Reshaping a minibinder against 5-carboxymethyl-2-hydroxymuconate isomerase

Our starting design is a 66-residue minibinder that rests two helices against a largely helical patch of its target, 5-carboxymethyl-2-hydroxymuconate isomerase from Rhodobacterales. Every structure and outcome here is a computer prediction, and none comes from a binding experiment.

The target sequence, possibly one domain of the enzyme: MPNVKLFIDQTQYGQVEQGVSALLPELRDLLCRTLSVGPGACQIAVMPVMGLPDQPPINVEMQLMPKDGRTPDMLRQAGMDLRACLHAATGLHVAVRISALDPASYIALK

The starting binder: GPLSPEEAQRRRRRALVAIALRALRARFPNIKNSAEIFERFFALLVRNGVPEDEAREFVEEVKALS

The two are predicted to dock like this:
Amino acid sequence: MPNVKLFIDQTQYGQVEQGVSALLPELRDLLCRTLSVGPGACQIAVMPVMGLPDQPPINVEMQLMPKDGRTPDMLRQAGMDLRACLHAATGLHVAVRISALDPASYIALK
Amino acid sequence: GPLSPEEAQRRRRRALVAIALRALRARFPNIKNSAEIFERFFALLVRNGVPEDEAREFVEEVKALS
């Protein structure tokens, strides 16, 4: 199950919160389609954070298990989709980091 | 039957474009379906790493749907 966290600079959060909230269901659907997972299999959370003013105001982290078919090109495409949609909704610079979890050591109690 | 890889990519690309354009229009409610909104959409695509030639193709596809 892909896990997506959106960290939004607190000084910008109030201005963009409604646009981001309205985007989330469609963003999740797009990610599920891009990653070939069932509906609702992607989890997305949004958190206001304190950051430095010269850093991207939106930082996205996505963690997921490796699977057959989850190529680097597919993950890059998912990251580009996240970045484009969030930039369209907020007008803010978006950085995206995607990491694969190690199946030998990763524990999830859902 | 199941979608070809090309067909699946086209549908994903159209969904992305629809979502991004709707989100962009929501930020600029006073810009109607004008050249300005399409210029902003093009700039958004390029800033997010879409090659210029592909970005122009996306914009023309959106204009054709208008």
């Amino acid at each position: 199950m892909p896990n997506v966290k959106l960290f939004i600079d607190q000084t910008q959060y109030g201005q963009v919160e409604q646009g981001v909230s309205a985007l989330l269901p469609e963003l999740r659907d797009l990610l599920c389609r891009t990653l070939s997972v069932g509906p609702g299999a992607c989890q997305i959370a949004v958190m206001p954070v304190m950051g430095l003013p010269d850093q991207p105001p939106i930082n996205v982290e996505m963690q997921l298990m490796p699977k057959d078919g989850r190529t680097p090109d597919m993950l890059r495409q998912a990251g580009m989709d996240l970045r484009a949609c969030l930039h369209a909704a907020t007008g803010l610079h978006v950085a995206v980091r995607i990491s694969a979890l190690d199946p030998a050591s990763y524990i999830a109690l859902k | 039957g199941p979608l070809s890889p090309e067909e699946a990519q086209r549908r994903r690309r159209r969904a992305l474009v629809a979502i991004a354009l709707r989100a962009l229009r929501a930020r600029f409610p006073n810009i109607k379906n004008s050249a300005e909104i399409f210029e902003r959409f093009f700039a958004l695509l390029v800033r997010n790493g879409v090659p210029e030639d592909e970005a122009r193709e996306f914009v023309e596809e959106v204009k054709a749907l208008s």

Along the binder's first helix, Arg12, Leu16, Ile19 and Arg22 face a target surface that includes Glu26, Leu30, Thr34, Asp81 and Cys85, while Ala23 and Arg27 reach the target's Ala88 and Ala89. From the binder's second helix, Leu44, Arg47 and Asn48 gather around the target's His87. Each candidate is compared with the parent sequence, meaning the best design so far.

1. We begin with Leu16Phe, Arg27Asp and Asn48Tyr together. In the parent sequence, Leu16 touches the target's Leu30 and Asp81, Arg27 hydrogen-bonds to the backbone of target Ala88, and Asn48 engages target Arg83 and His87. The candidate comes out far behind in the prediction, with no reliable placement on the target. Two larger rings and a charge reversal arrive at once, so we cannot assign the blame.

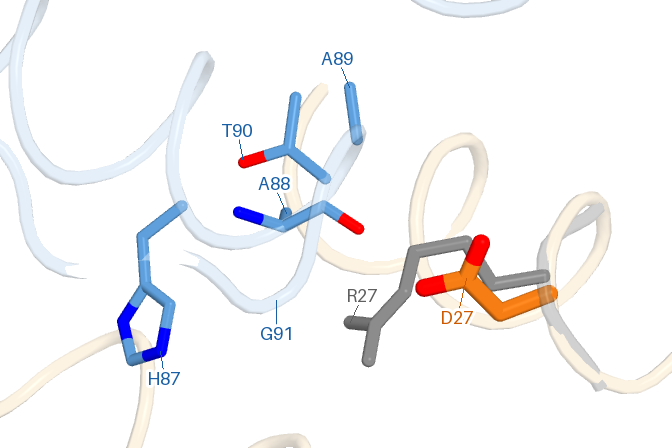
Arg27Asp, overlaid on the parent's pose beside target His87 through Gly91, with the old side chain in gray, the new one in orange and target residues in blue. Dashes in these pictures mark polar contacts in a single prediction; the discussion ignores those that don't recur across predictions.

2. Now take Arg27Asn alone. Besides bonding to the target's Ala88 backbone, the arginine lies across target Ala89 and Thr90. Predicted affinity falls sharply, and the binder's position becomes uncertain. Asparagine can donate hydrogen bonds, but it is probably too short to reach this one. Exposed carbonyls at the end of a helix also tend to welcome a positive charge.

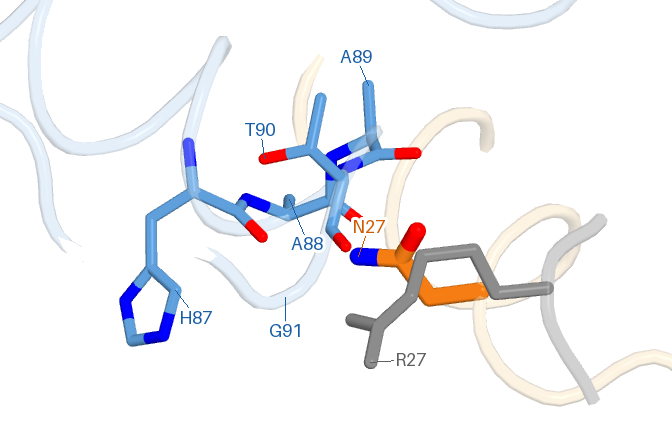
Arg27Asn, overlaid on the parent's pose near target Ala88, Ala89 and Thr90.

3. This candidate combines Ala23Asp, Arg47Gln and Asn48Asp. Ala23 sits against the target's Ala88 and Ala89, Arg47 leans on target His87, and Asn48 hydrogen-bonds to that histidine. The combination is predicted to be very harmful, and no dependable complex emerges. Pressing a carboxylate against two alanines could be costly, though the other substitutions may contribute.

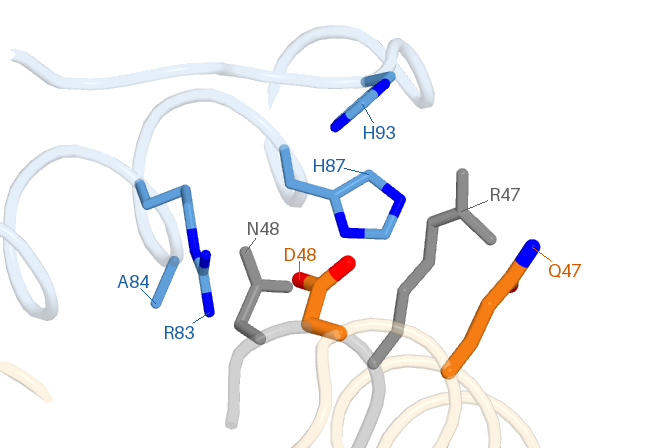
Asn48Asp and Arg47Gln, overlaid on the parent's pose near target Arg83, His87 and His93.

4. Arg27Ile puts a branched hydrocarbon where arginine meets the target's Ala88, Ala89 and Thr90. Predicted binding is much weaker, without a trustworthy pose. Isoleucine's side chain cannot hydrogen-bond at all. Taken with the asparagine result, this suggests that the position needs both reach and a hydrogen-bond donor.

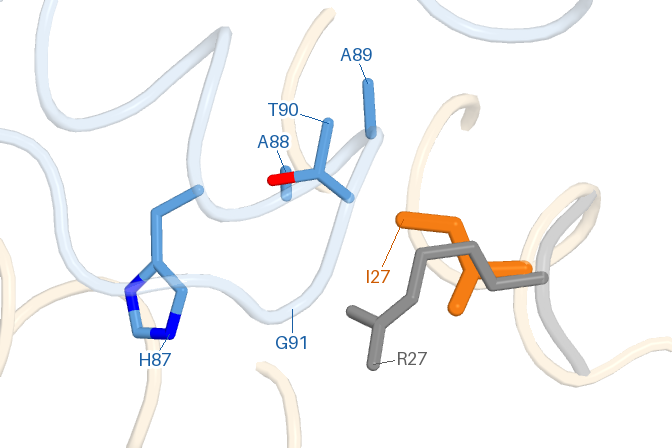
Arg27Ile, overlaid on the parent's pose alongside target His87 through Gly91.

5. Arg12Lys keeps the positive charge on a residue that rests against the target's Thr34 and Gln77. The substitution is expected to reduce affinity greatly, and the binder finds no clear seat. Charge alone is evidently insufficient. Arginine's broad, flat guanidinium group may fit here in a way that lysine's compact amine cannot.

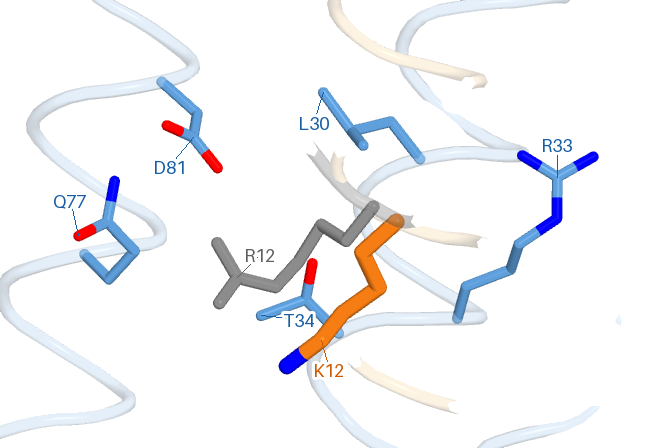
Arg12Lys among target Leu30, Arg33, Thr34, Gln77 and Asp81.

6. Next come Arg12Met, Ala15Arg and Arg22Leu. Arg12 contacts the target's Thr34 and Gln77, Ala15 only grazes target Leu30 and Arg33, and Arg22 forms a salt bridge with target Glu26. In the prediction this candidate lands well behind, its docking unresolved. Leucine cannot make the salt bridge, and the new Arg15 might repel the target's Arg33, but we cannot separate these effects from the change at position 12.

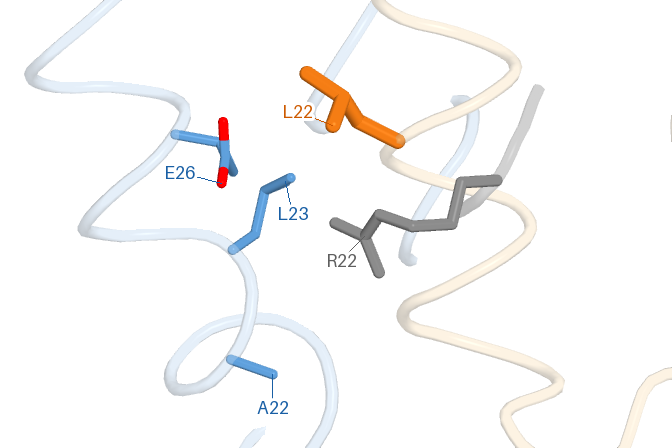
Arg22Leu near target Ala22, Leu23 and Glu26.

7. With Arg12Ile, the side chain beside the target's Thr34 and Gln77 becomes shorter and wholly nonpolar. There is a steep drop in predicted affinity, and no convincing pose. Like lysine, isoleucine lacks the guanidinium group, which plausibly suits this polar corner of the target.

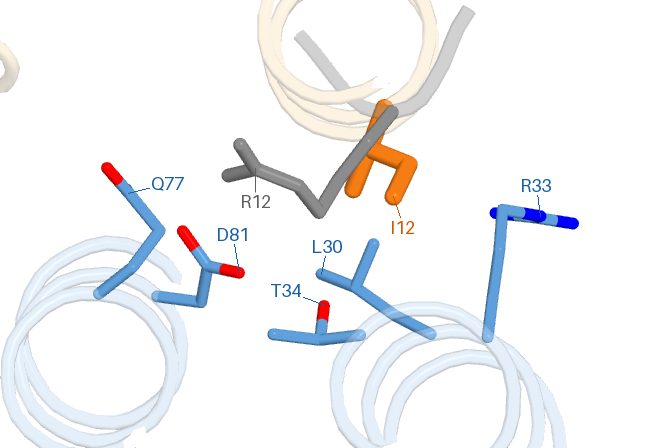
Arg12Ile, overlaid on the parent's pose near target Thr34, Gln77 and Asp81.

8. Ala23Gln lengthens the small residue that sits against the target's Ala88 and Ala89. It is predicted to be harmful, though less so than the preceding candidates, and again the placement is unreliable. Alanine facing alanine lets helices approach closely, so a long polar side chain probably lacks both room and a partner.

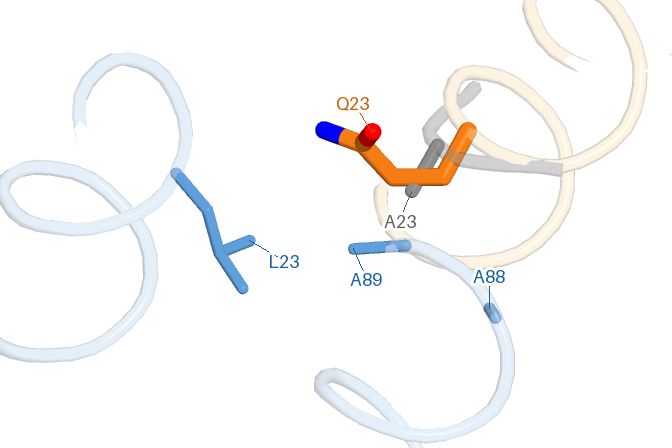
Ala23Gln beside target Leu23, Ala88 and Ala89.

9. Here we have Leu24His, Arg27Glu and Arg47Leu. Leu24 brushes the target's Ala88, Arg27 bonds to that residue's backbone, and Arg47 touches target His87. Predicted binding is far weaker, and the complex is poorly defined. Glutamate cannot donate to a backbone carbonyl, which fits the earlier results at position 27, but this candidate does not isolate it.

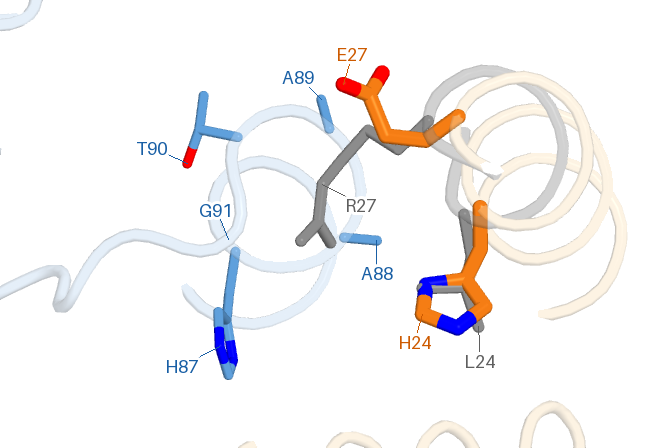
Arg27Glu and Leu24His, overlaid on the parent's pose near target His87 through Gly91.

10. Ala20Asp, Leu44Glu and Asn48Arg introduce three charges. Ala20 just reaches the target's Ala88, Leu44 covers target His87 and Ala88, and Asn48 sits by target Arg83 and His87. Together they are expected to reduce affinity severely, leaving no credible binding arrangement. Acids over a nonpolar patch are one possible cause, and an arginine beside the target's Arg83 is another.

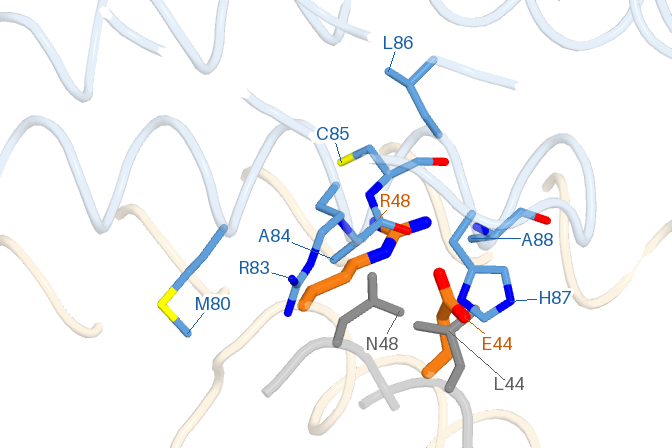
Asn48Arg and Leu44Glu, overlaid on the parent's pose near target Arg83, Ala84, His87 and Ala88.

11. Arg22Tyr replaces the binder's salt-bridge partner for the target's Glu26. Predicted affinity plunges, and the binder's orientation is left in doubt. Tyrosine offers a hydroxyl but no positive charge, so the loss of the ion pair is the likeliest explanation.

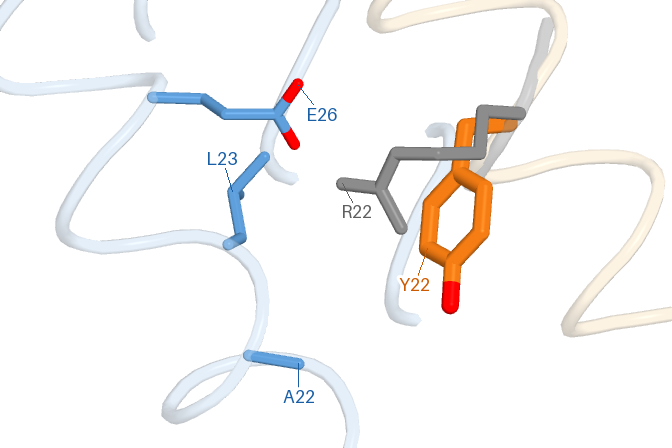
Arg22Tyr, overlaid on the parent's pose by target Ala22, Leu23 and Glu26.

12. On the second helix, Leu44Tyr sets an aromatic ring where leucine meets the target's His87 and Ala88. This candidate trails the parent sequence by a wide margin in the prediction and has no settled pose. The long, rigid ring may be too bulky to lie between the helices.

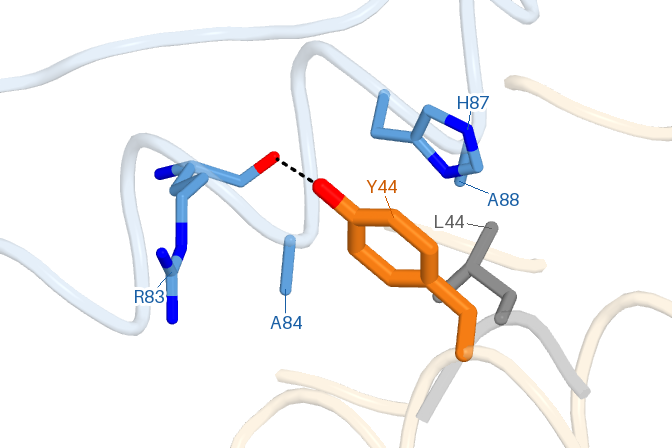
Leu44Tyr near target Arg83, Ala84, His87 and Ala88.

13. Leu16Tyr makes the same exchange on the first helix, where leucine contacts the target's Leu30 and Asp81. It is predicted to be strongly harmful, and no reliable interface forms. The ring and its hydroxyl may be hard to bury against target Leu30, though without a pose that remains a guess.

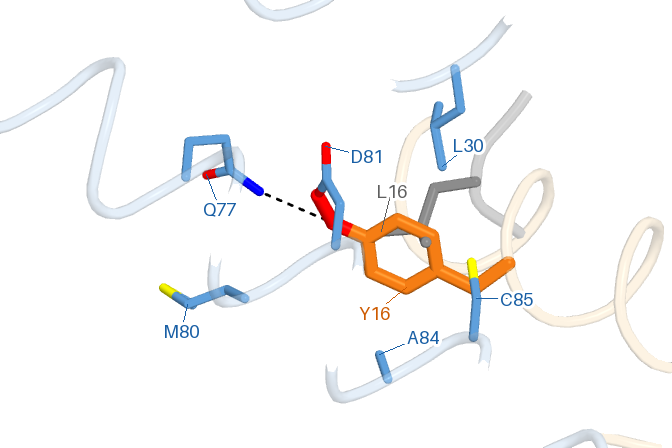
Leu16Tyr among target Leu30, Asp81, Ala84 and Cys85.

14. Ala20Val adds two methyl groups to a residue that only skims the target's Ala88. The candidate comes out far ahead in the prediction and becomes the parent sequence. Val20 now sits firmly against target Ala88, and the binder's Asn48 gains contact with target His93. Valine probably fills a gap that alanine leaves open, burying more nonpolar surface and helping the binder settle.

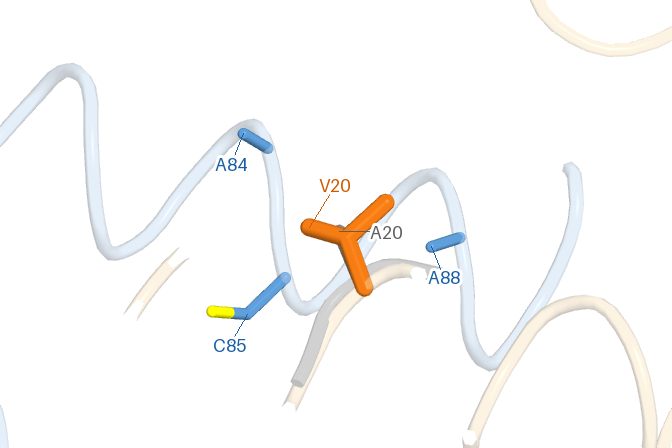
Ala20Val facing target Ala84, Cys85 and Ala88.

15. To that parent we add Arg11Glu, Leu44Ile and Asn48Ala. Arg11 has slight contact with the target's Arg33, Leu44 now touches target His87 and Gly91, and Asn48 lies by target His87 and bonds to the His93 backbone. Predicted affinity rises, and all three substitutions carry forward. Ile44 spans target Ala84, His87 and Ala88, the backbone of Ala48 bonds to target Gln77, and Glu11 stays in light contact with target Arg33. The second helix seems to shift: the binder's Phe41 and Leu45 lose target contacts, and its Arg47 comes close to the like-charged target Arg83. Binder Leu16 also leaves target Asp81. Better seating and less repulsion at position 11 could outweigh those costs, but no single substitution can take the credit.

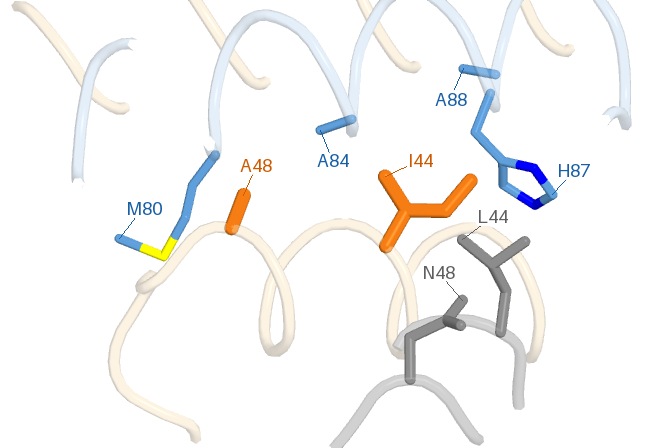
Asn48Ala and Leu44Ile near target Met80, Ala84, His87 and Ala88, with the old binder overlaid on the new pose.

16. Val17Ala trims a residue that has no steady contact with the target. This is expected to enhance affinity, and the candidate becomes our parent sequence. Ala17 makes no steady contact either, although the backbone of binder Glu11 gains a hydrogen bond to target Arg33. The contacts do not fully explain the gain. Alanine favors helices more than valine does, so the effect may be indirect.

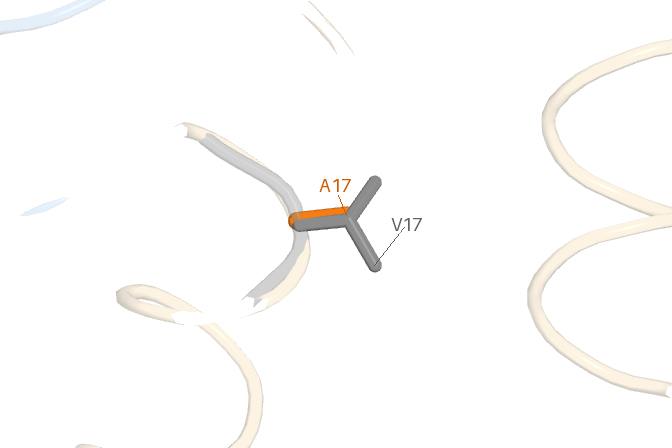
Val17Ala, with no target residue close enough to be drawn.

17. Now consider Arg12Tyr, Leu16Phe and Arg22Lys. In this parent, Arg12 touches the target's Arg33, Thr34 and Gln77 and forms a salt bridge with its Asp81. Leu16 rests on target Leu30, and Arg22 lies along target Glu26 and pairs with it. Predicted binding is weaker, so the parent sequence stays. Tyr12 hydrogen-bonds to target Thr34 and Asp81, Phe16 spreads to target Asp81, Ala84 and Cys85, and Lys22 keeps the salt bridge. However, the ion pair with target Asp81 is gone, Glu11 loses its hydrogen bond, and Val20 leaves target Ala84 and Ala88. Perhaps the rings prop the helix away from the target, although the three substitutions cannot be judged separately.

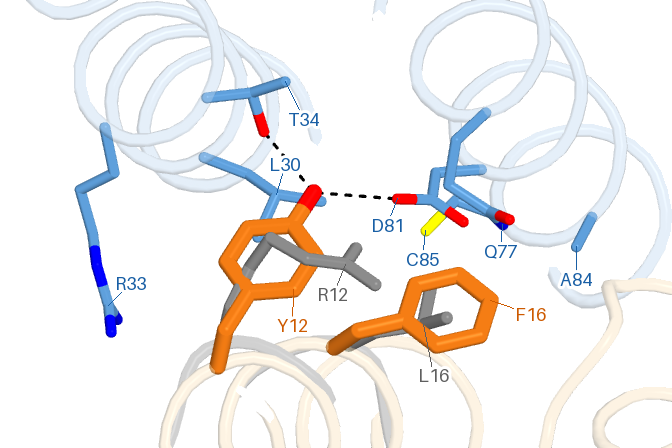
Arg12Tyr and Leu16Phe among target Leu30, Thr34, Asp81, Ala84 and Cys85.

18. Ala48Gly removes the methyl group from a residue whose backbone bonds to the target's Gln77. The prediction puts this candidate behind the parent sequence. Gly48 bonds to target His93 instead, while binder Phe41 gains target His87 and Ala88, and Ile44 reaches target Gly91. Meanwhile Glu11 loses its bond to target Arg33, Val20 leaves target Ala84, and Arg27 loses its bond to target Ala88. Glycine's flexibility may loosen the helix and let the binder slide into a less favorable position.

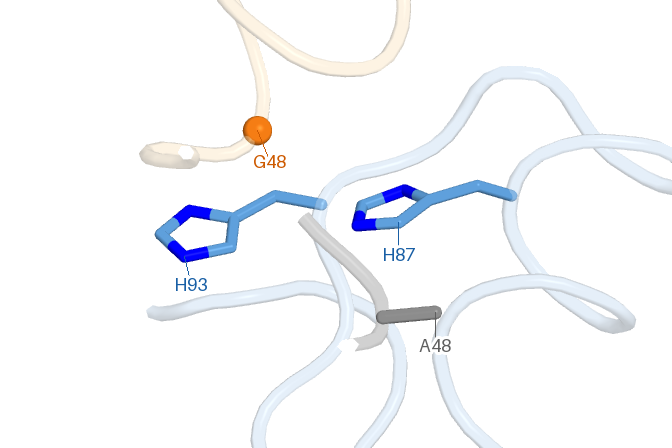
Ala48Gly near target His87 and His93, with the old binder overlaid on the new pose.

The best design overall is candidate 16, which carries Arg11Glu, Val17Ala, Ala20Val, Leu44Ile and Asn48Ala. Its predicted binding is far stronger than that of the starting design, and its interface is modelled with confidence.

Its sequence: GPLSPEEAQRERRRALAAIVLRALRARFPNIKNSAEIFERFFAILVRAGVPEDEAREFVEEVKALS

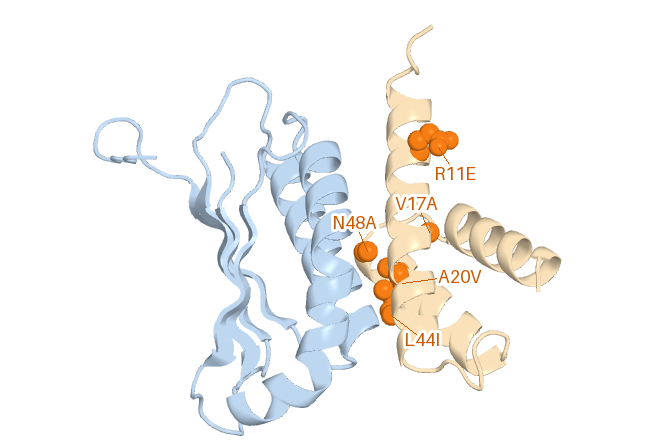
The whole final complex, with the target in pale blue, the binder in pale orange and the side chains that differ from the start as orange spheres.

So what does this target want from a binder? At the center, the predictions favor closely fitted aliphatic side chains. Binder Leu16 and Ile19 cover the target's Leu30, while Val20, Ala23, Leu24 and Ile44 surround the target's alanine patch of Ala84, Ala88 and Ala89. Valine at position 20 gives the clearest single gain, whereas position 23 appears to need something small.

Around that center, the predictions favor three binder arginines: Arg12 pairing with target Asp81, Arg22 pairing with target Glu26, and Arg27 bonding to the backbone of target His87 and Ala88. They also prefer alanine to valine at binder position 17 and to glycine at 48. Glu11 and Ile44 are supported only as part of a combined change.

The predictions argue against replacing those arginines, even with lysine at position 12, and against tyrosine at 16 or 44. Acids facing the alanine patch look unpromising too, though they appear only in combinations. New contacts elsewhere do not seem to compensate when the binder's Val20 and Arg27 lose their hold on that patch.